Side-chain changes in a minibinder against dephosphorylated heptaprenylglyceryl phosphate O-acetyltransferase

The surface that this binder covers on dephosphorylated heptaprenylglyceryl phosphate O-acetyltransferase is mostly helical and hydrophobic, a patch of phenylalanines, a tryptophan and a methionine bordered by polar and charged residues. All structures and binding effects here are computed estimates, untested by experiment.

The target sequence is: MARRTDRYHVGTTNPLWHMYRTVSFFKVMWCFSIITIGRFSPSLRFKNAMYRTCLRMKIGDRTALALMVMPDTMFPERISIGSNTIIGFNTTILCHEYLTTEYRIGNVTIGSDVLIGANVTILPGVTIGDGAVIGAGSVVHRDILPNERVSSQPLRRHEM

The starting binder, with 84 residues in four helices and their loops, is: DEIRRDILAAAELAMAIDEEAESEEEKERYGRRFLRQFGRVLRRVRAQGGRGIYMLILRFLAEDFEEEMPEEYRRELRAILRAQ

Binder helix 1 lays Ile7, Ala10, Ala11 and Ala14 against target Trp30, joined by Phe34 and Phe38 from helix 2. Helix 3 and the following loop cover the stretch from target Phe25 to Ile37, and helix 4 reaches target Phe26. Residues are the binder's unless marked as the target's, and each step is made on, and compared with, the best design so far.

Step 1, Ala11Trp + Gly31Leu + Tyr73Thr, is computed to be unfavorable. Ala11 fits against target Trp30 and Cys54, while Tyr73 rests on target Phe26 and Gly31 grazes it. The variant has no reliable placement, so its contacts are unknown, but two bulky additions could crowd the site as an aromatic contact is removed.

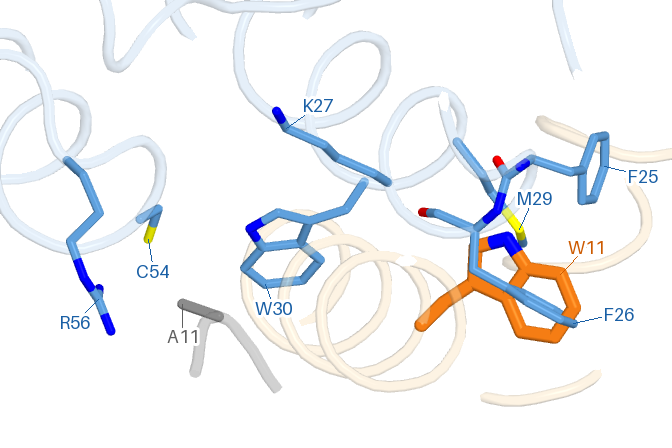
Ala11Trp on the earlier pose near target Trp30 and Cys54, with the old side chain gray, the new one orange and target residues blue. The close-ups each come from a single predicted structure, whose polar contacts are dashed; only those that persist from model to model count as bonds in the text.

Step 2 tries Ala11His + Ala14Val, and the computed effect is again unfavorable. Both alanines lie against target Trp30, and no convincing complex emerges with their replacements. Their small size probably lets the helix approach the indole closely.

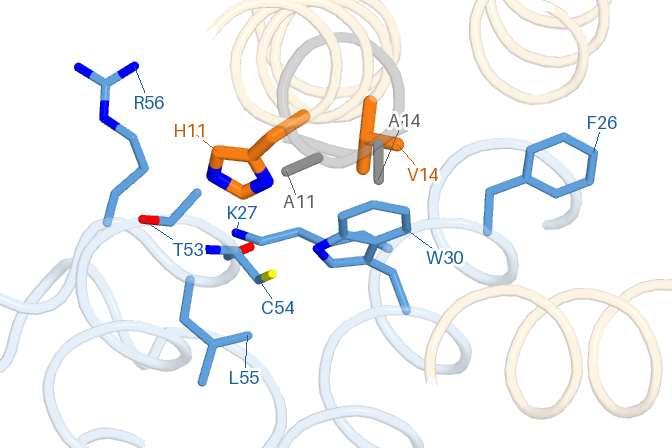
Ala11His + Ala14Val beside target Trp30 and Cys54.

In step 3, Gly31Ala + Ile57Leu is computed to be strongly favorable. The new methyl at 31 turns a glancing approach to target Phe26 into packing, and alanine also suits a helix better than glycine. Ile57 only brushes target Thr36 and Ile37, whereas Leu57 meets target Ser33. Helix 3 also trades contacts: Ile53 replaces Tyr54 on target Ile37, Phe60 gains target Phe32 and Thr36, and Leu61 leaves target Ser33 and Thr36. Either change could be responsible, and both are carried forward.

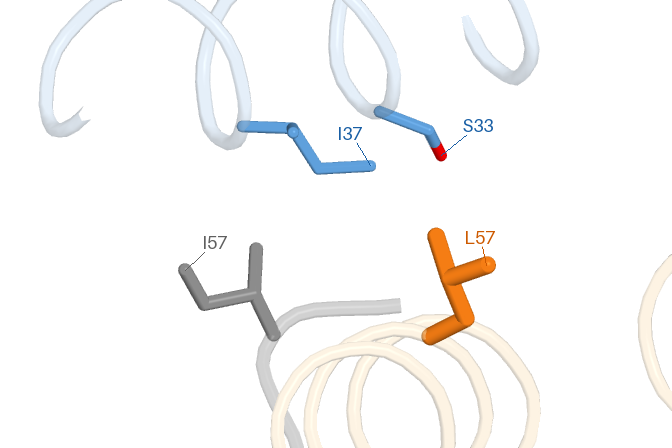
Ile57Leu near target Ser33 and Ile37, with the old binder laid onto the new pose.

Step 4, Asp1Ser + Gln48Glu, is computed to be strongly unfavorable. Neither original residue keeps steady contact with the target, yet the variant loses a defined binding mode. The contacts do not explain this.

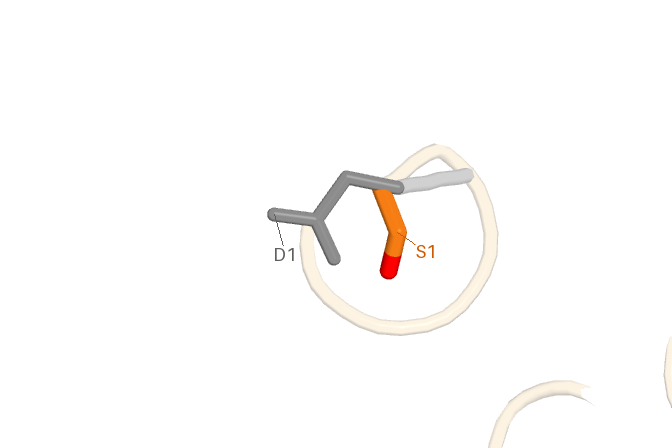
Asp1Ser, with no target residue near enough to draw.

For Glu12Asp + Glu68Pro + Tyr73Phe, step 5, the computed effect is markedly unfavorable. Beforehand, Glu12 forms a salt bridge with target Arg56, Glu68 leans on target Phe25, and Tyr73 meets target Phe26. The new arrangement is uncertain, so a shorter acid, a stiffer loop and a missing hydroxyl are all possible causes.

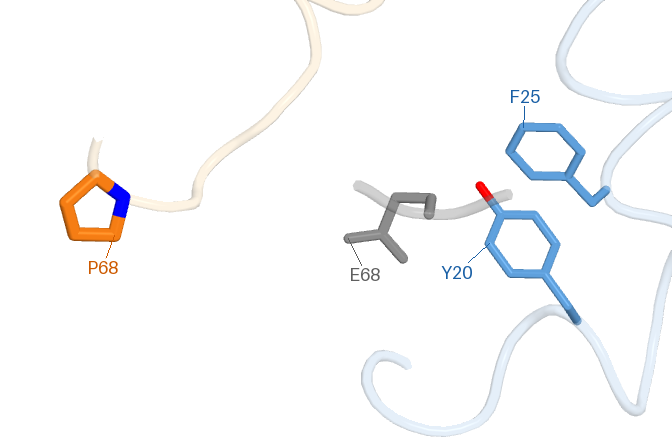
Glu68Pro on the earlier pose, with target Tyr20 and Phe25.

Step 6 brings Glu12Val + Phe65Glu, computed to be very unfavorable. Phe65 nestles among target Phe25, Met29 and Phe32, where a carboxylate would probably be costly to bury. Valine also cannot preserve Glu12's salt bridge to target Arg56. No dependable complex is predicted.

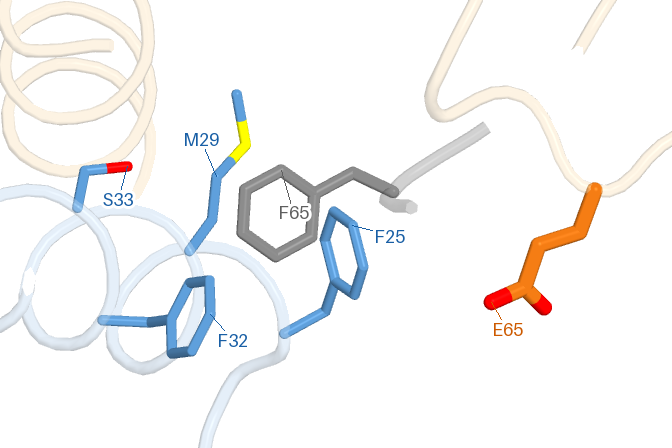
Phe65Glu on the earlier pose, among target Phe25, Met29 and Phe32.

Met15Gln + Ile53Gln + Met69Glu, in step 7, is also computed to be strongly unfavorable. Met15 spans target Lys27, Cys31, Leu55, Arg56 and Glu77, Ile53 covers target Ile37, and Met69 lies on target Phe25 and Phe26. Making all three polar plausibly weakens hydrophobic packing, though the variant cannot be placed well enough to tell.

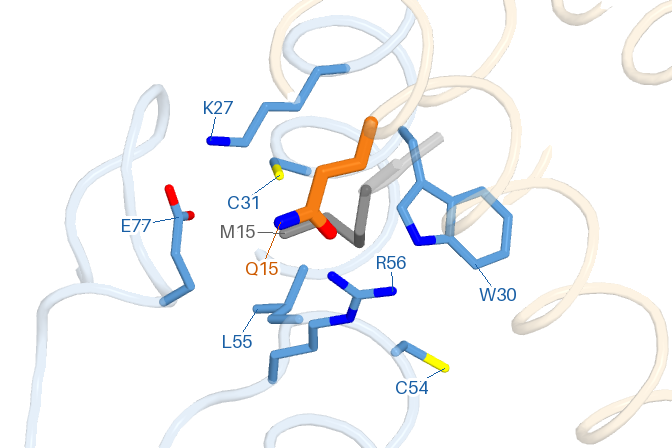
Met15Gln on the earlier pose, near target Lys27, Leu55 and Arg56.

Step 8 combines Ala11Gln + Ala16Glu + Phe65Ile and is computed to be sharply unfavorable. Its docking is unresolved. Ala16 has no lasting target contact, so the likelier causes are a long side chain pressed against target Trp30 and Cys54, or loss of the ring among target Phe25, Met29 and Phe32.

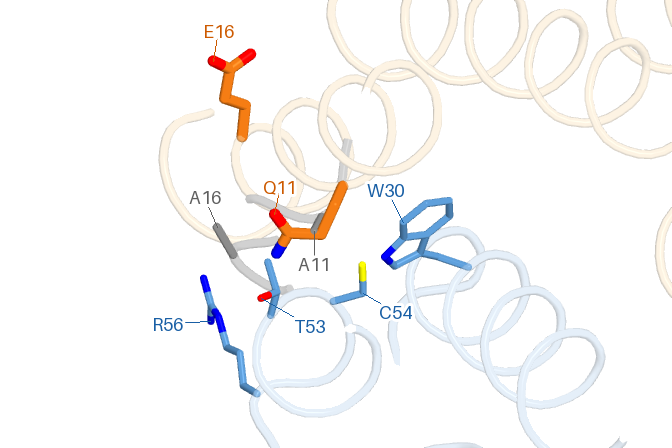
Ala11Gln + Ala16Glu with target Trp30, Cys54 and Arg56.

At step 9, Ile53Val + Tyr73Phe is computed to be strongly unfavorable. The changes shorten a side chain touching target Ile37 and take the hydroxyl off the ring beside target Phe26. Small as they are, they leave no trustworthy pose, and the contacts cannot account for the size of the effect.

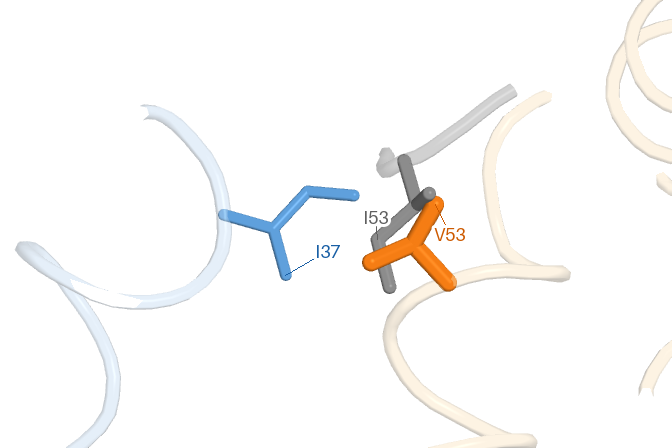
Ile53Val beside target Ile37.

Step 10, Ala10Val + Phe65Leu + Glu68Ile, has a very unfavorable computed effect. With the complex poorly defined, one can only infer that valine crowds Ala10's place beside target Trp30, or that the other changes disturb the fit of Phe65 and Glu68 around target Phe25. Hydrophobic character alone seems insufficient.

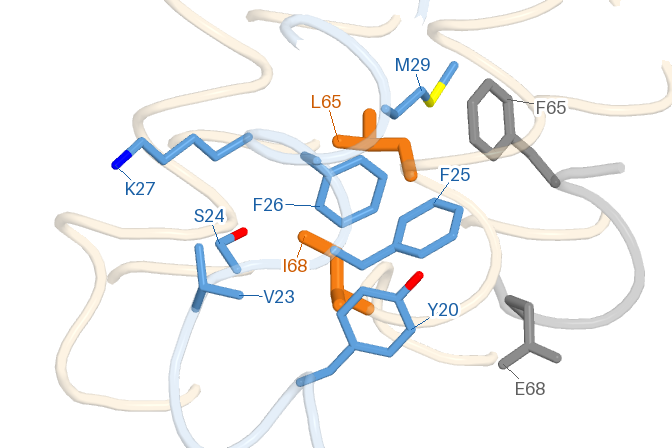
Phe65Leu + Glu68Ile on the earlier pose, around target Phe25 and Met29.

Ile7Val + Ala14Ser + Phe34Leu, step 11, is computed to be markedly unfavorable. All three original residues touch target Trp30, and Phe34 also reaches target Phe26 and Met29. The variant finds no clear seat, perhaps because two smaller side chains and a new hydroxyl loosen the nonpolar enclosure of the indole.

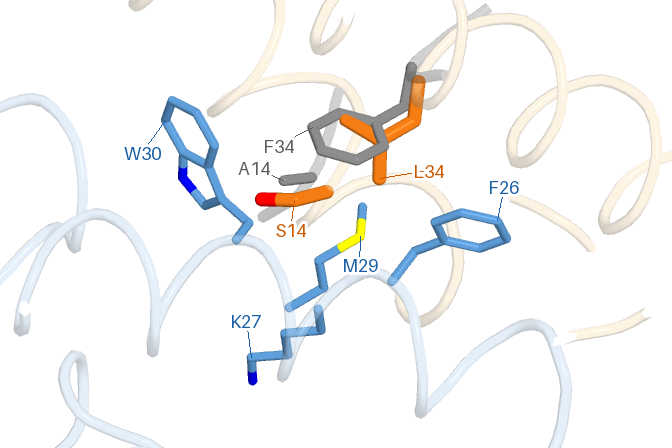
Phe34Leu + Ala14Ser with target Phe26, Met29 and Trp30.

In step 12, Ala31Gly + Tyr73Phe + Leu77Ala is computed to be strongly unfavorable. Gly31 only skims target Phe26, where the alanine was seated, and Phe73 loses the tyrosine's steady contact with that ring. Position 77 has no persistent target contact before or after. Elsewhere, Leu8 leaves target Thr53, Phe65 leaves target Met29, and Pro70 leaves target Phe25. Uncovering target Phe26 is a reasonable explanation, although Ala77 might also weaken the binder's own packing.

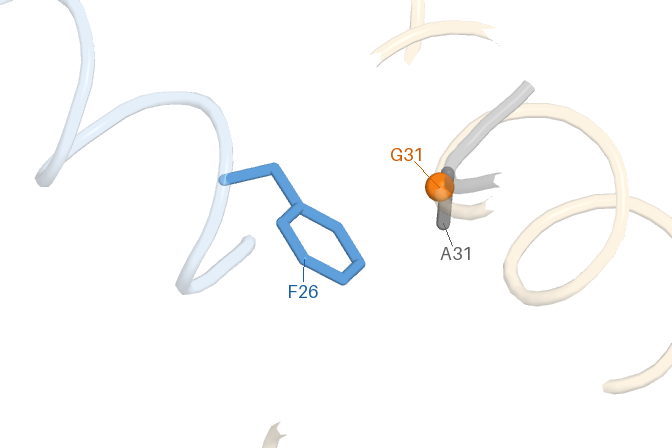
Ala31Gly beside target Phe26.

For step 13, Asp18Phe + Phe60Ser + Glu68Tyr, the computed result is very unfavorable. Asp18 hydrogen-bonds to the backbone of target Ser24, which a phenylalanine side chain cannot do. Serine would offer little of Phe60's coverage of target Phe32 and Thr36, and tyrosine adds bulk near target Phe25. Without a credible pose, these possibilities remain open.

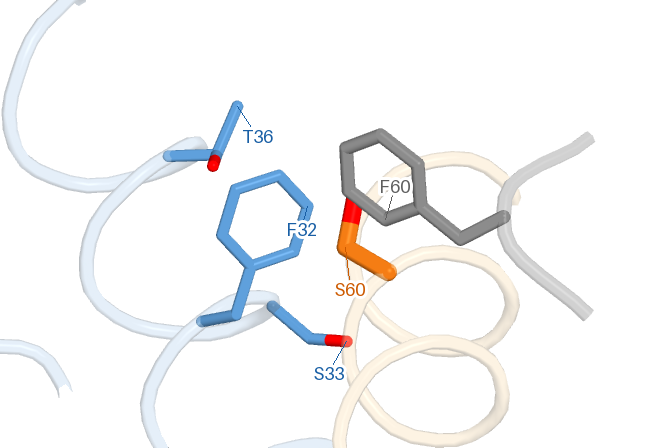
Phe60Ser on the earlier pose, facing target Phe32, Ser33 and Thr36.

Step 14, Asp1Ser + Gln48Glu + Phe60Ile, is computed to be favorable, and all three changes are kept. Ile60 retains the phenylalanine's contacts with target Phe32 and Thr36, while Ser1 and Glu48 make no steady contact. Leu56 gains target Thr36, Met69 gains target Met29, and Leu57 leaves target Ser33. Since the first two changes alone fare badly on the same background in step 4, the difference points to Phe60Ile. The more compact side chain may let helix 3 settle better.

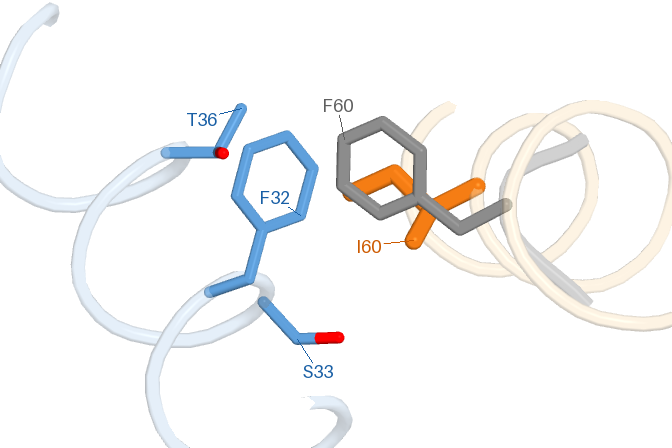
Phe60Ile facing target Phe32, Ser33 and Thr36.

With Ala14Gly + Leu35Ile, step 15 is computed to be strongly unfavorable. Ala14 touches target Trp30 and Leu35 touches target Phe26, but their replacements cannot be positioned reliably. Glycine removes a methyl and may destabilize helix 1, while a beta-branched isoleucine may fit less well than leucine.

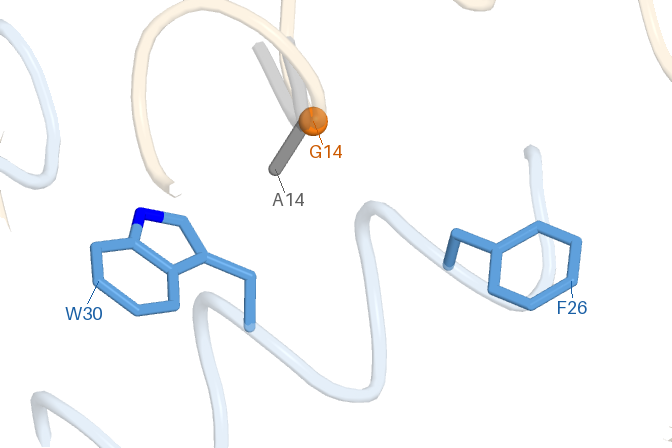
Ala14Gly near target Phe26 and Trp30.

In step 16, Glu28Arg + Glu68Pro + Leu77Phe is computed to be favorable and becomes the best design so far. Phe77 reaches target Met29, where leucine had no stable target contact. Pro68 keeps the glutamate's contact with target Phe25, and position 28 has no steady partner on the target either way. Met15 gives up target Cys31 and Glu77, and Leu56 gives up target Thr36. Methionine against an aromatic ring and proline against phenylalanine are both plausible gains, but neither is isolated, and Glu68Pro also belongs to the unfavorable step 5.

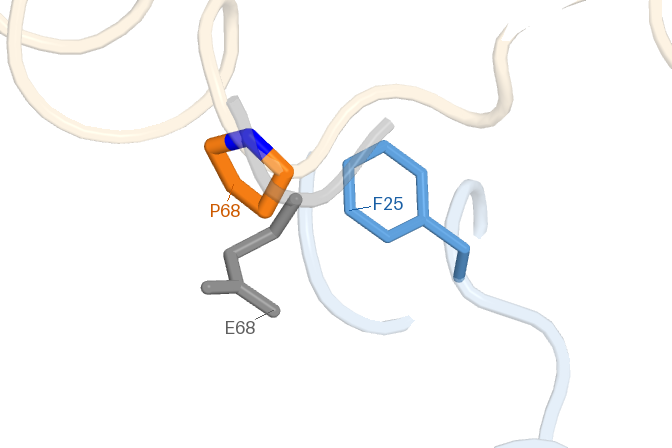
Glu68Pro beside target Phe25.

Step 17, Arg4Gln + Leu8Phe + Phe77Leu, is computed to be strongly unfavorable. Arg4 hydrogen-bonds to target Thr53, Leu8 rests against the same residue, and Phe77 covers target Met29. The variant's placement is doubtful, possibly because it disturbs both sites at once.

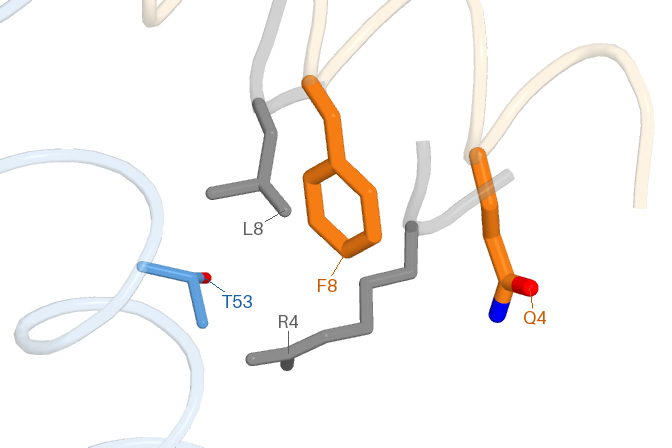
Leu8Phe + Arg4Gln around target Thr53.

The best design overall comes from step 16. It carries Asp1Ser + Glu28Arg + Gly31Ala + Gln48Glu + Ile57Leu + Phe60Ile + Glu68Pro + Leu77Phe and is computed to be far more favorable than the start, with a confidently predicted interface.

Its sequence is: SEIRRDILAAAELAMAIDEEAESEEEKRRYARRFLRQFGRVLRRVRAEGGRGIYMLLLRILAEDFEEPMPEEYRREFRAILRAQ

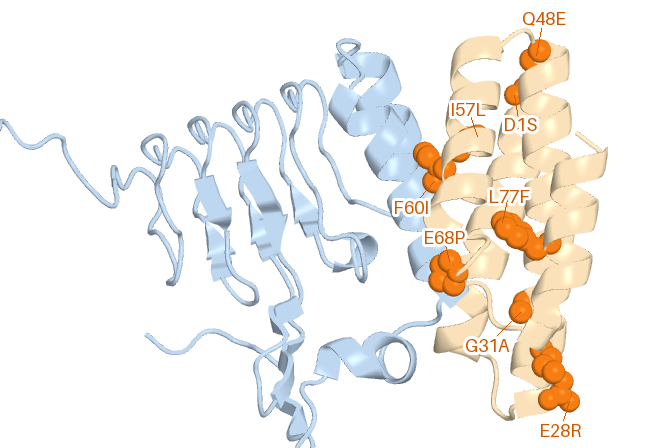
The whole final complex, with the target pale blue, the binder pale orange and side chains that differ from the start as orange spheres.

The predictions favor a closely fitted hydrophobic face. Around target Trp30, that means alanines at 10, 11 and 14, framed by Ile7, Phe34 and Phe38. Target Phe26 is covered by Ala31, Leu35 and Tyr73. Target Phe25 and Met29 share Phe65 and Met69, with Pro68 and Pro70 on the former and Phe77 on the latter. Isoleucine is preferred to phenylalanine at 60, against target Phe32 and Thr36, while Leu56 and Leu57 cover target Ile37 and Met15 reaches target Lys27, Leu55 and Arg56. Polar partners complete the modeled interface: Arg4 with target Thr53, Asp18 with the backbone of target Ser24, and Glu19, rather than the original Glu12, with target Arg56, albeit close to the like charge of target Glu77.

The predictions disfavor combinations that enlarge or shrink the alanines on target Trp30, put polar groups on the hydrophobic face, or replace Phe34, Phe65 or Tyr73, even conservatively. Because the changes come in groups, these preferences are firmer for the surface as a whole than for any single position.